A binder for a small, largely helical protein has to cover exposed hydrophobic side chains while accommodating the charged ones among them, because burying a charge without a partner is costly. Here that problem was posed by the Arabidopsis thaliana transcription factor PRE4, and the binder was a nanobody.

Target: MSSRKSRSRQTGASMITDEQINDLVLQLHRLLPELANNRRSGKVSASRVLQETCSYIRNLSKEVDDLSERLSQLLESTDSAQAALIRSLLMQ

Starting nanobody: EVQLVESGGRLVRTGGSLRLSCAASGDLSSVIAIGWFRQAPGKEREVVAEISTSDGSTWHADFVKGRFTISRDNAKNTVYLQMNSLKPEDTAVYYCAALVLLPEDYYEDHWGQGTQVTVSS

Modelled complex:
Amino acid sequence: MSSRKSRSRQTGASMITDEQINDLVLQLHRLLPELANNRRSGKVSASRVLQETCSYIRNLSKEVDDLSERLSQLLESTDSAQAALIRSLLMQ
Amino acid sequence: EVQLVESGGRLVRTGGSLRLSCAASGDLSSVIAIGWFRQAPGKEREVVAEISTSDGSTWHADFVKGRFTISRDNAKNTVYLQMNSLKPEDTAVYYCAALVLLPEDYYEDHWGQGTQVTVSS
Repeated sequence: MSSRKSRSRQTGASMITDEQINDLVLQLHRLLPELANNRRSGKVSASRVLQETCSYIRNLSKEVDDLSERLSQLLESTDSAQAALIRSLLMQ
Repeated sequence: EVQLVESGGRLVRTGGSLRLSCAASGDLSSVIAIGWFRQAPGKEREVVAEISTSDGSTWHADFVKGRFTISRDNAKNTVYLQMNSLKPEDTAVYYCAALVLLPEDYYEDHWGQGTQVTVSS
């Protein structure tokens, strides 16, 4: 099927082409516009892009967990009028 | 050795339309994407839209979806940004950029000089 092979990059389980790597890098920049906006005018490696992407995802996961906990606590202590206000703010 | 020349920026009224052009020349064999970025005064540069040179797939930032469309004329090596329903917050210098693949899986952007778009109330 694919004939692409590189001794410096060969994984025993998969064959990944340069085109697939380029597409992945491009997609990661599209998914993380802030990462793309902060691109240096110099050069950057695919490995660096992946590392920064993983760090960003980890930080977002922490933010989601924190916000979910805050919302749960607020809704538990809030009467229906306040819960309705929160819901109305989400309907923009 | 990639060279990008933007054109088409000018003053337009709110609600108006404008098309930007980016003519690419030089050695384009390692260019994997061409895109449009913008920078308003006092703000950081932000990506607006990109088009892949391999399969022509496009991407648009959420703040321009439905209003801006990127496209490419392969015969002329020119990438366009059609801008409709313009708003004053679209006022910025618009840059064309090419994402270039370098040896050992390094990537770098090559930038044009920019073209000013001003949207008046």

All structures, and all gains, losses and ties, were computed rather than measured. Residues are numbered sequentially along each chain, not by an antibody scheme.

The starting design, which had no reliable docked position, served as the current lead. The first mutation, S54K, replaced a CDR2 serine whose contacts were therefore unknown. The variant was predicted to rank below the lead. It also lacked a dependable pose, leaving the loss unexplained.

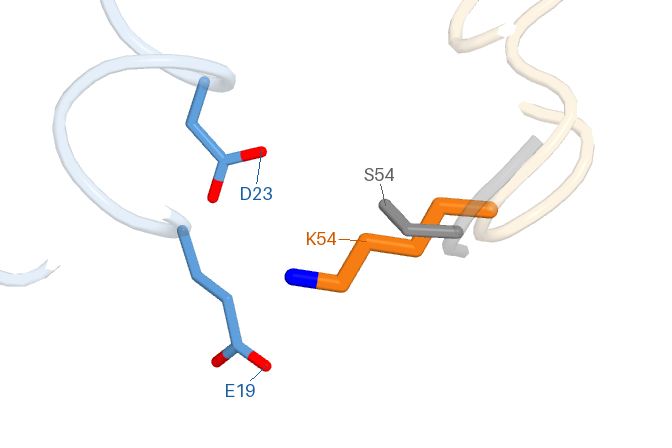
S54K is shown with the old side chain in gray, the new one in orange and target residues E19 and D23 in blue. Here and below, any dashes link polar atoms that lie close in one sampled model; the discussion ignores those that don't recur across predictions.

W59A removed a CDR2 tryptophan, again with unknown partners. It was expected to lower affinity. No trustworthy complex emerged, though losing so much aromatic surface may have cost useful packing.

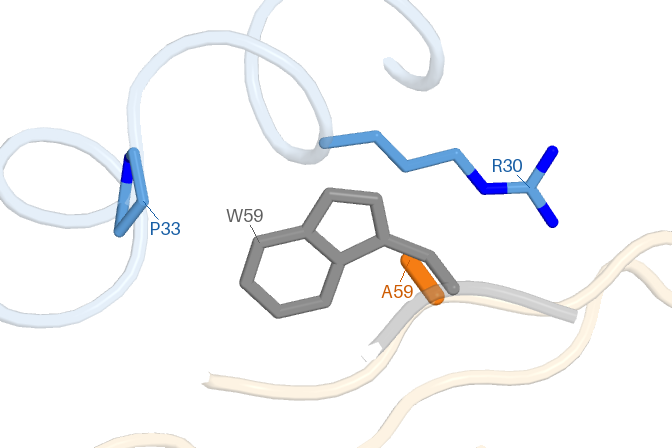
W59A is shown with target R30 and P33.

Y107N exchanged a CDR3 tyrosine, also unplaced, for a small amide. The variant's predicted grip was neither tighter nor looser. N107 made a backbone-mediated hydrogen bond with target K43, but the mutation was not kept.

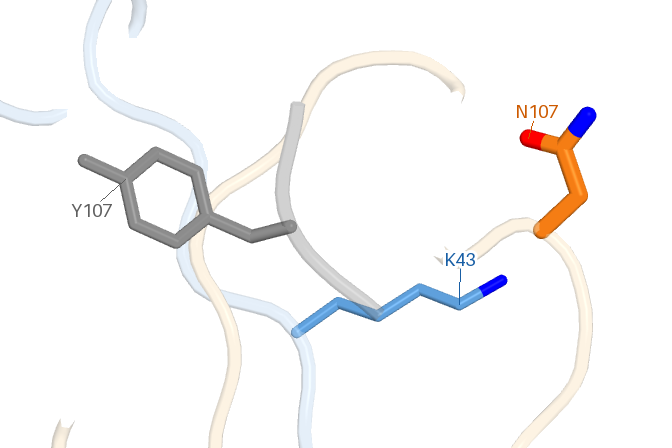
Y107N is shown with target K43, the old binder overlaid on the new pose.

D109E lengthened a CDR3 acid that had no assignable contacts. The computed outcome was a decline. Docking stayed uncertain, but since the charge was conserved, side-chain length may have mattered.

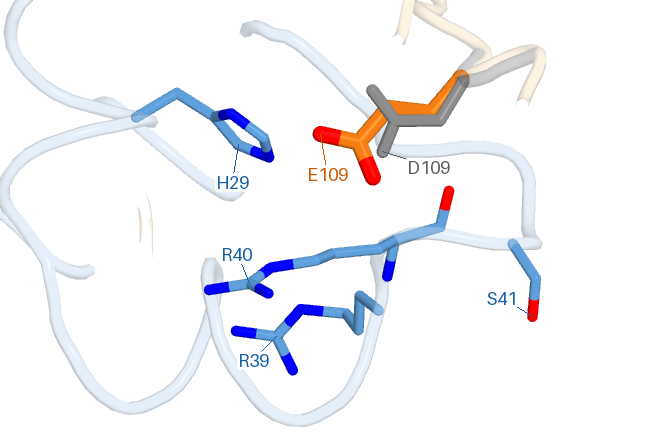
D109E is shown with target H29, R39, R40 and S41.

E50D shortened a CDR2 acid whose partners were likewise undefined. The model predicted a far stronger interface, and this variant became the current lead. D50 lay against target R30 and formed a salt bridge with it. The shorter side chain probably placed its carboxylate where the arginine could pair with it.

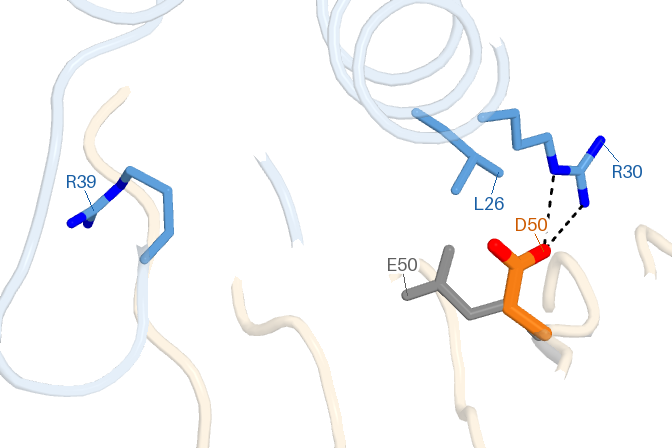
E50D is shown with target L26, R30 and R39.

L102Q made a polar residue of the CDR3 leucine resting against target K43. The variant was predicted to rank alongside the lead and was set aside. Q102 found no lasting partner and binder D105 lost its contacts with target R9, D18 and A46, while framework F37 gained packing against target A36. These shifts may have offset one another.

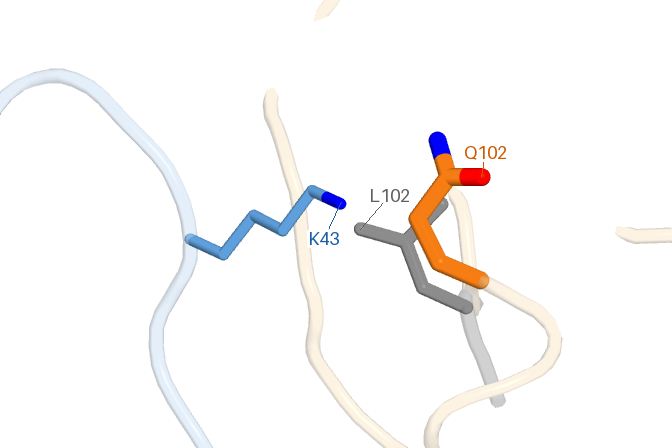
L102Q is shown with target K43.

D105R reversed a CDR3 charge. The aspartate had paired with target R9, sat near the like-charged D18 and hydrogen-bonded to A46, backbone to backbone. Affinity was expected to stay about the same, so the lead stood. R105 formed a salt bridge with target D18, touched I21 and kept the backbone bond, apparently trading one ion pair for another.

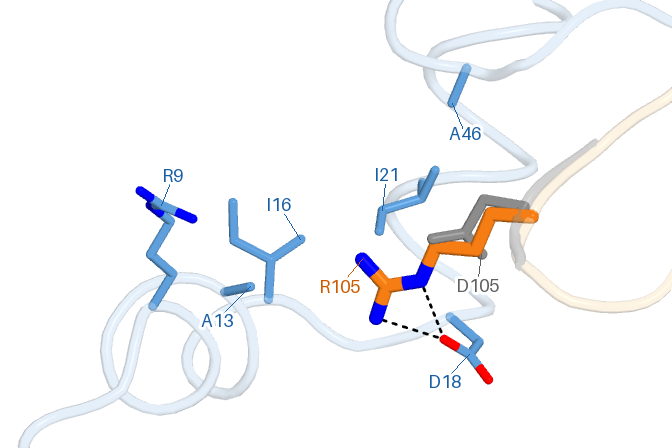
D105R is shown with target R9, D18, I21 and A46.

D109Q substituted a longer, neutral amide for an aspartate that only grazed target R39 and R40. The modelled grip was far looser, and no reliable pose remained. Together with D109E, this suggested that both a short side chain and a negative charge suited the space beside those arginines.

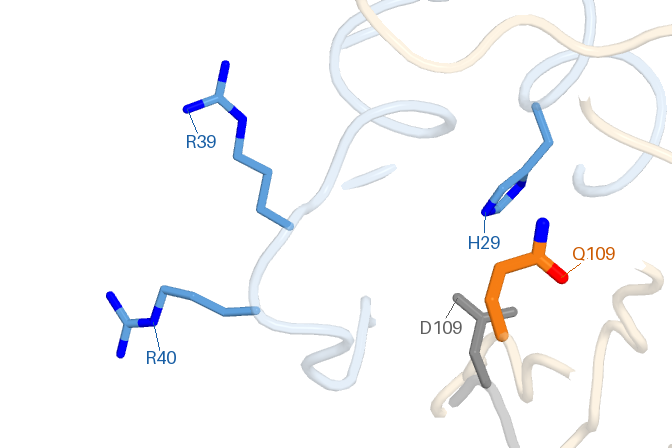
D109Q is shown with target H29, R39 and R40.

L101S replaced a CDR3 leucine in marginal contact with target N22. The predicted outcome was an improvement, and the mutation joined E50D in the current lead. S101 still only brushed N22, but binder D105 now packed against target I21. The benefit may have come indirectly, from how the loop settled.

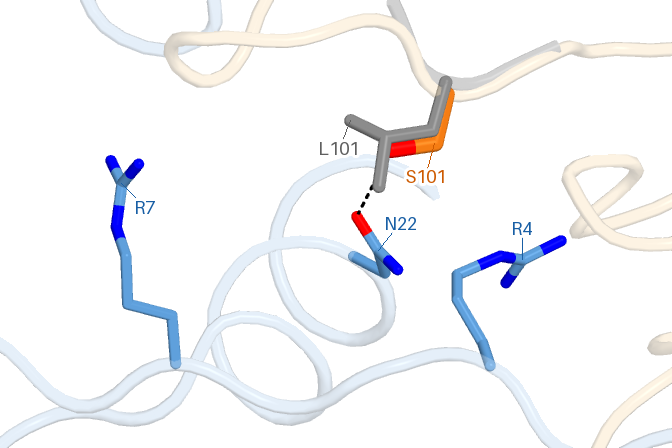
L101S is shown with target R4, R7 and N22.

L99F enlarged a CDR3 leucine that scarcely reached target R39. The model predicted a slightly stronger interface, and the mutation was carried forward. F99 packed against target V25, H29 and R39, while binder D109 lost its packing on R39. The ring probably filled spare room, partly at that aspartate's expense.

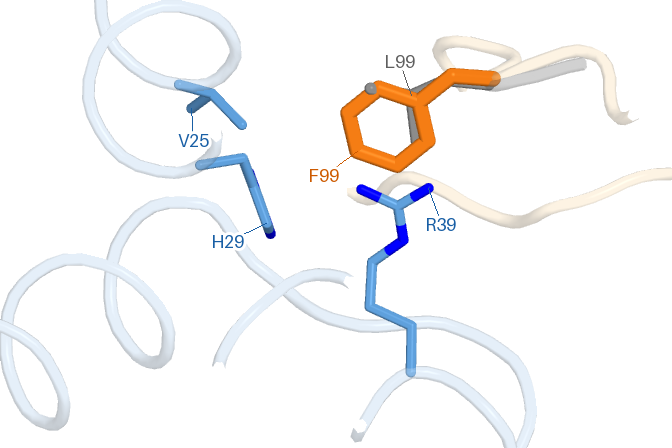
L99F is shown with target V25, H29 and R39.

D105Y put an aromatic ring in place of the aspartate that lay near target D18, against I21 and backbone-bonded to A46. The variant was predicted to rank level with the lead and was not kept. Y105 hydrogen-bonded to D18, packed against D18 and I21 and retained the backbone bond, but binder Y106 lost its packing on target V44. The position's tolerance probably reflected a backbone bond that all three residues could make.

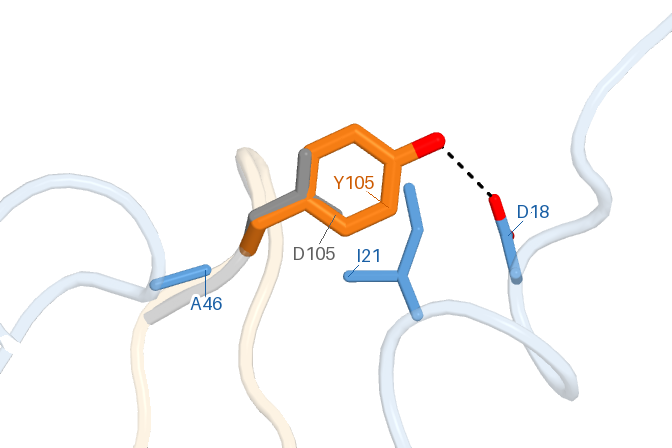
D105Y is shown with target D18, I21 and A46.

S52E introduced an acid where a CDR2 serine lightly touched target L26 and R30. It was expected to lower affinity sharply. E52 packed against L26 and paired with R30, but also approached the target's acidic D23. Framework V47 lost its contacts with target P33, A36 and N37, while binder E44 reached N37 and binder S29 reached target R4. Repulsion and a shifted fit probably outweighed the new salt bridge.

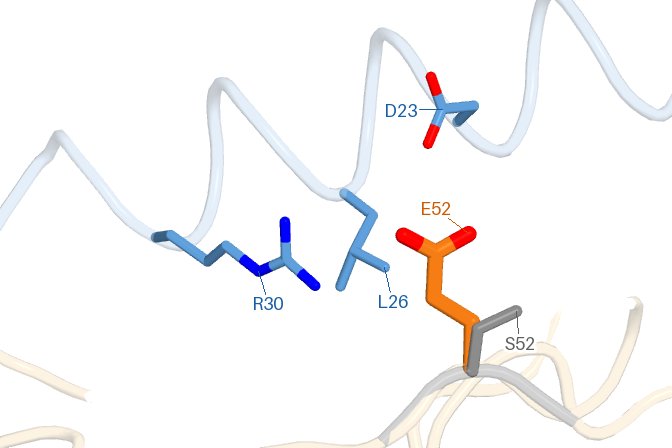
S52E is shown with target D23, L26 and R30, the old binder overlaid on the new pose.

Y107L replaced a tyrosine that now hydrogen-bonded to target N22, packed against N22, V25 and A46, and shared a backbone hydrogen bond with V44. The predicted grip was much looser, and the binder could no longer be placed reliably. Leucine lacks both ring and hydroxyl, so either loss could have mattered. Y107N may have been tolerated because the starting design had no settled interface to disturb.

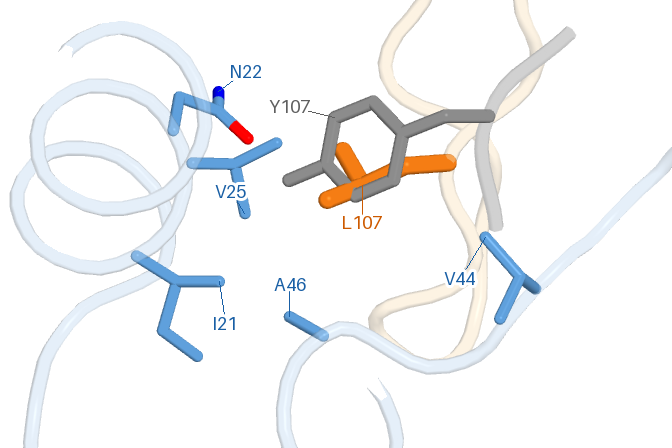
Y107L is shown with target I21, N22, V25, V44 and A46.

A33I added bulk to a CDR1 alanine lying against target L26. The computed outcome was a steep decline, with no credible docking. A branched side chain probably could not fit where a methyl group had sat.

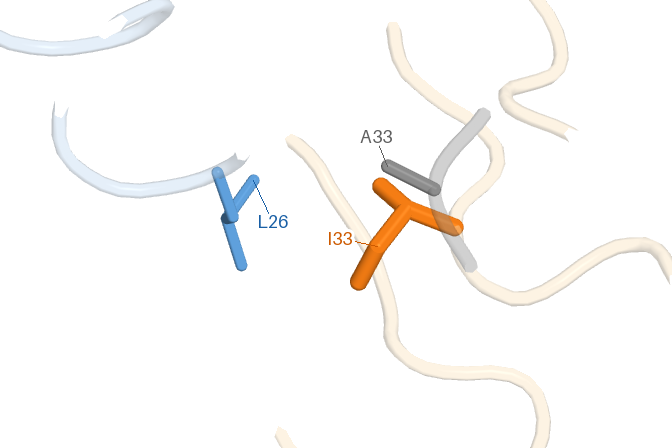
A33I is shown with target L26.

Y106M exchanged the CDR3 tyrosine lying along target K43, V44 and S45 for a flexible thioether. The model predicted a weaker interface. M106 touched the same residues, but binder D105 lost its packing against target I21. The flat, rigid ring may have supported the loop better.

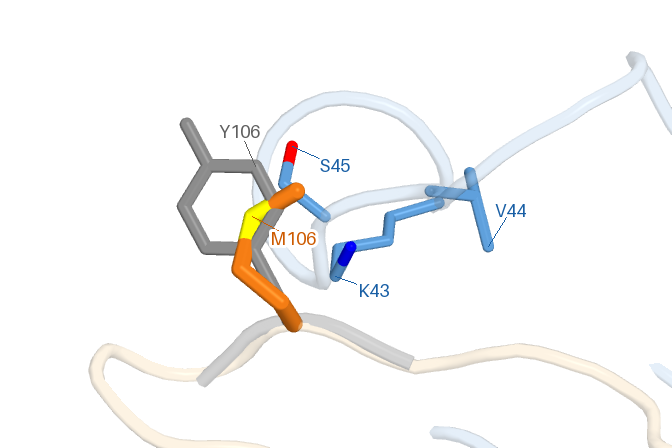
Y106M is shown with target K43, V44 and S45.

Y107I put a beta-branched residue in place of the tyrosine that engaged target N22, V25, V44 and A46. The variant was predicted to rank far below the current lead, and its pose was unresolved. As with leucine, hydrophobicity alone seemed a poor substitute for tyrosine's shape and hydrogen bonding.

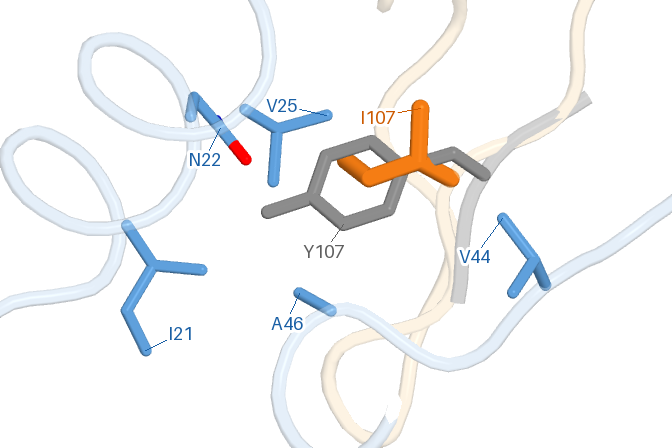
Y107I is shown with target I21, N22, V25, V44 and A46.

The best design overall was E50D/L99F/L101S. It was predicted to bind far better than the start, with moderate confidence in its modelled interface.

Final nanobody: EVQLVESGGRLVRTGGSLRLSCAASGDLSSVIAIGWFRQAPGKEREVVADISTSDGSTWHADFVKGRFTISRDNAKNTVYLQMNSLKPEDTAVYYCAAFVSLPEDYYEDHWGQGTQVTVSS

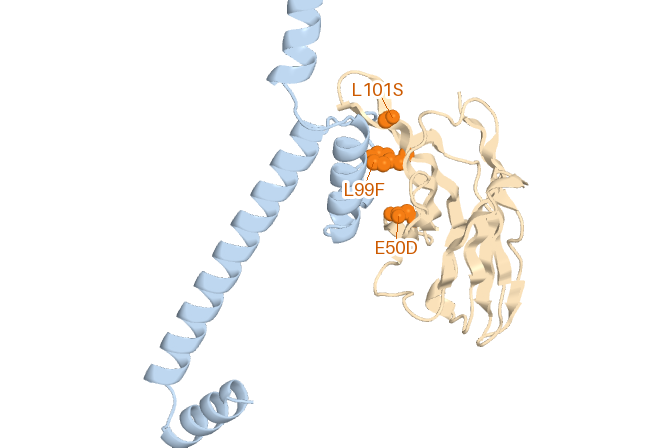
The whole final complex is shown with the target in pale blue, the binder in pale orange and the mutated side chains as orange spheres.

For this target, the predictions favored short acids facing arginines: binder D50 paired with target R30, and D109 paired with R39 in the final model. They also favored aromatic residues in CDR3, with Y107 against target N22 and V25, Y106 along the K43 to S45 loop and, more modestly, F99 against V25, H29 and R39. Binder W59, which finally lay against target R30 and P33, appeared worth keeping too.

Small residues were preferred at binder positions 33, 52, 54 and 101, whereas 102 and 105 tolerated the substitutions tried. The changes to avoid were added bulk against target L26, a new acid at 52 near target D23, a longer or neutral replacement for binder D109, and nonaromatic hydrophobes in place of Y106 or Y107.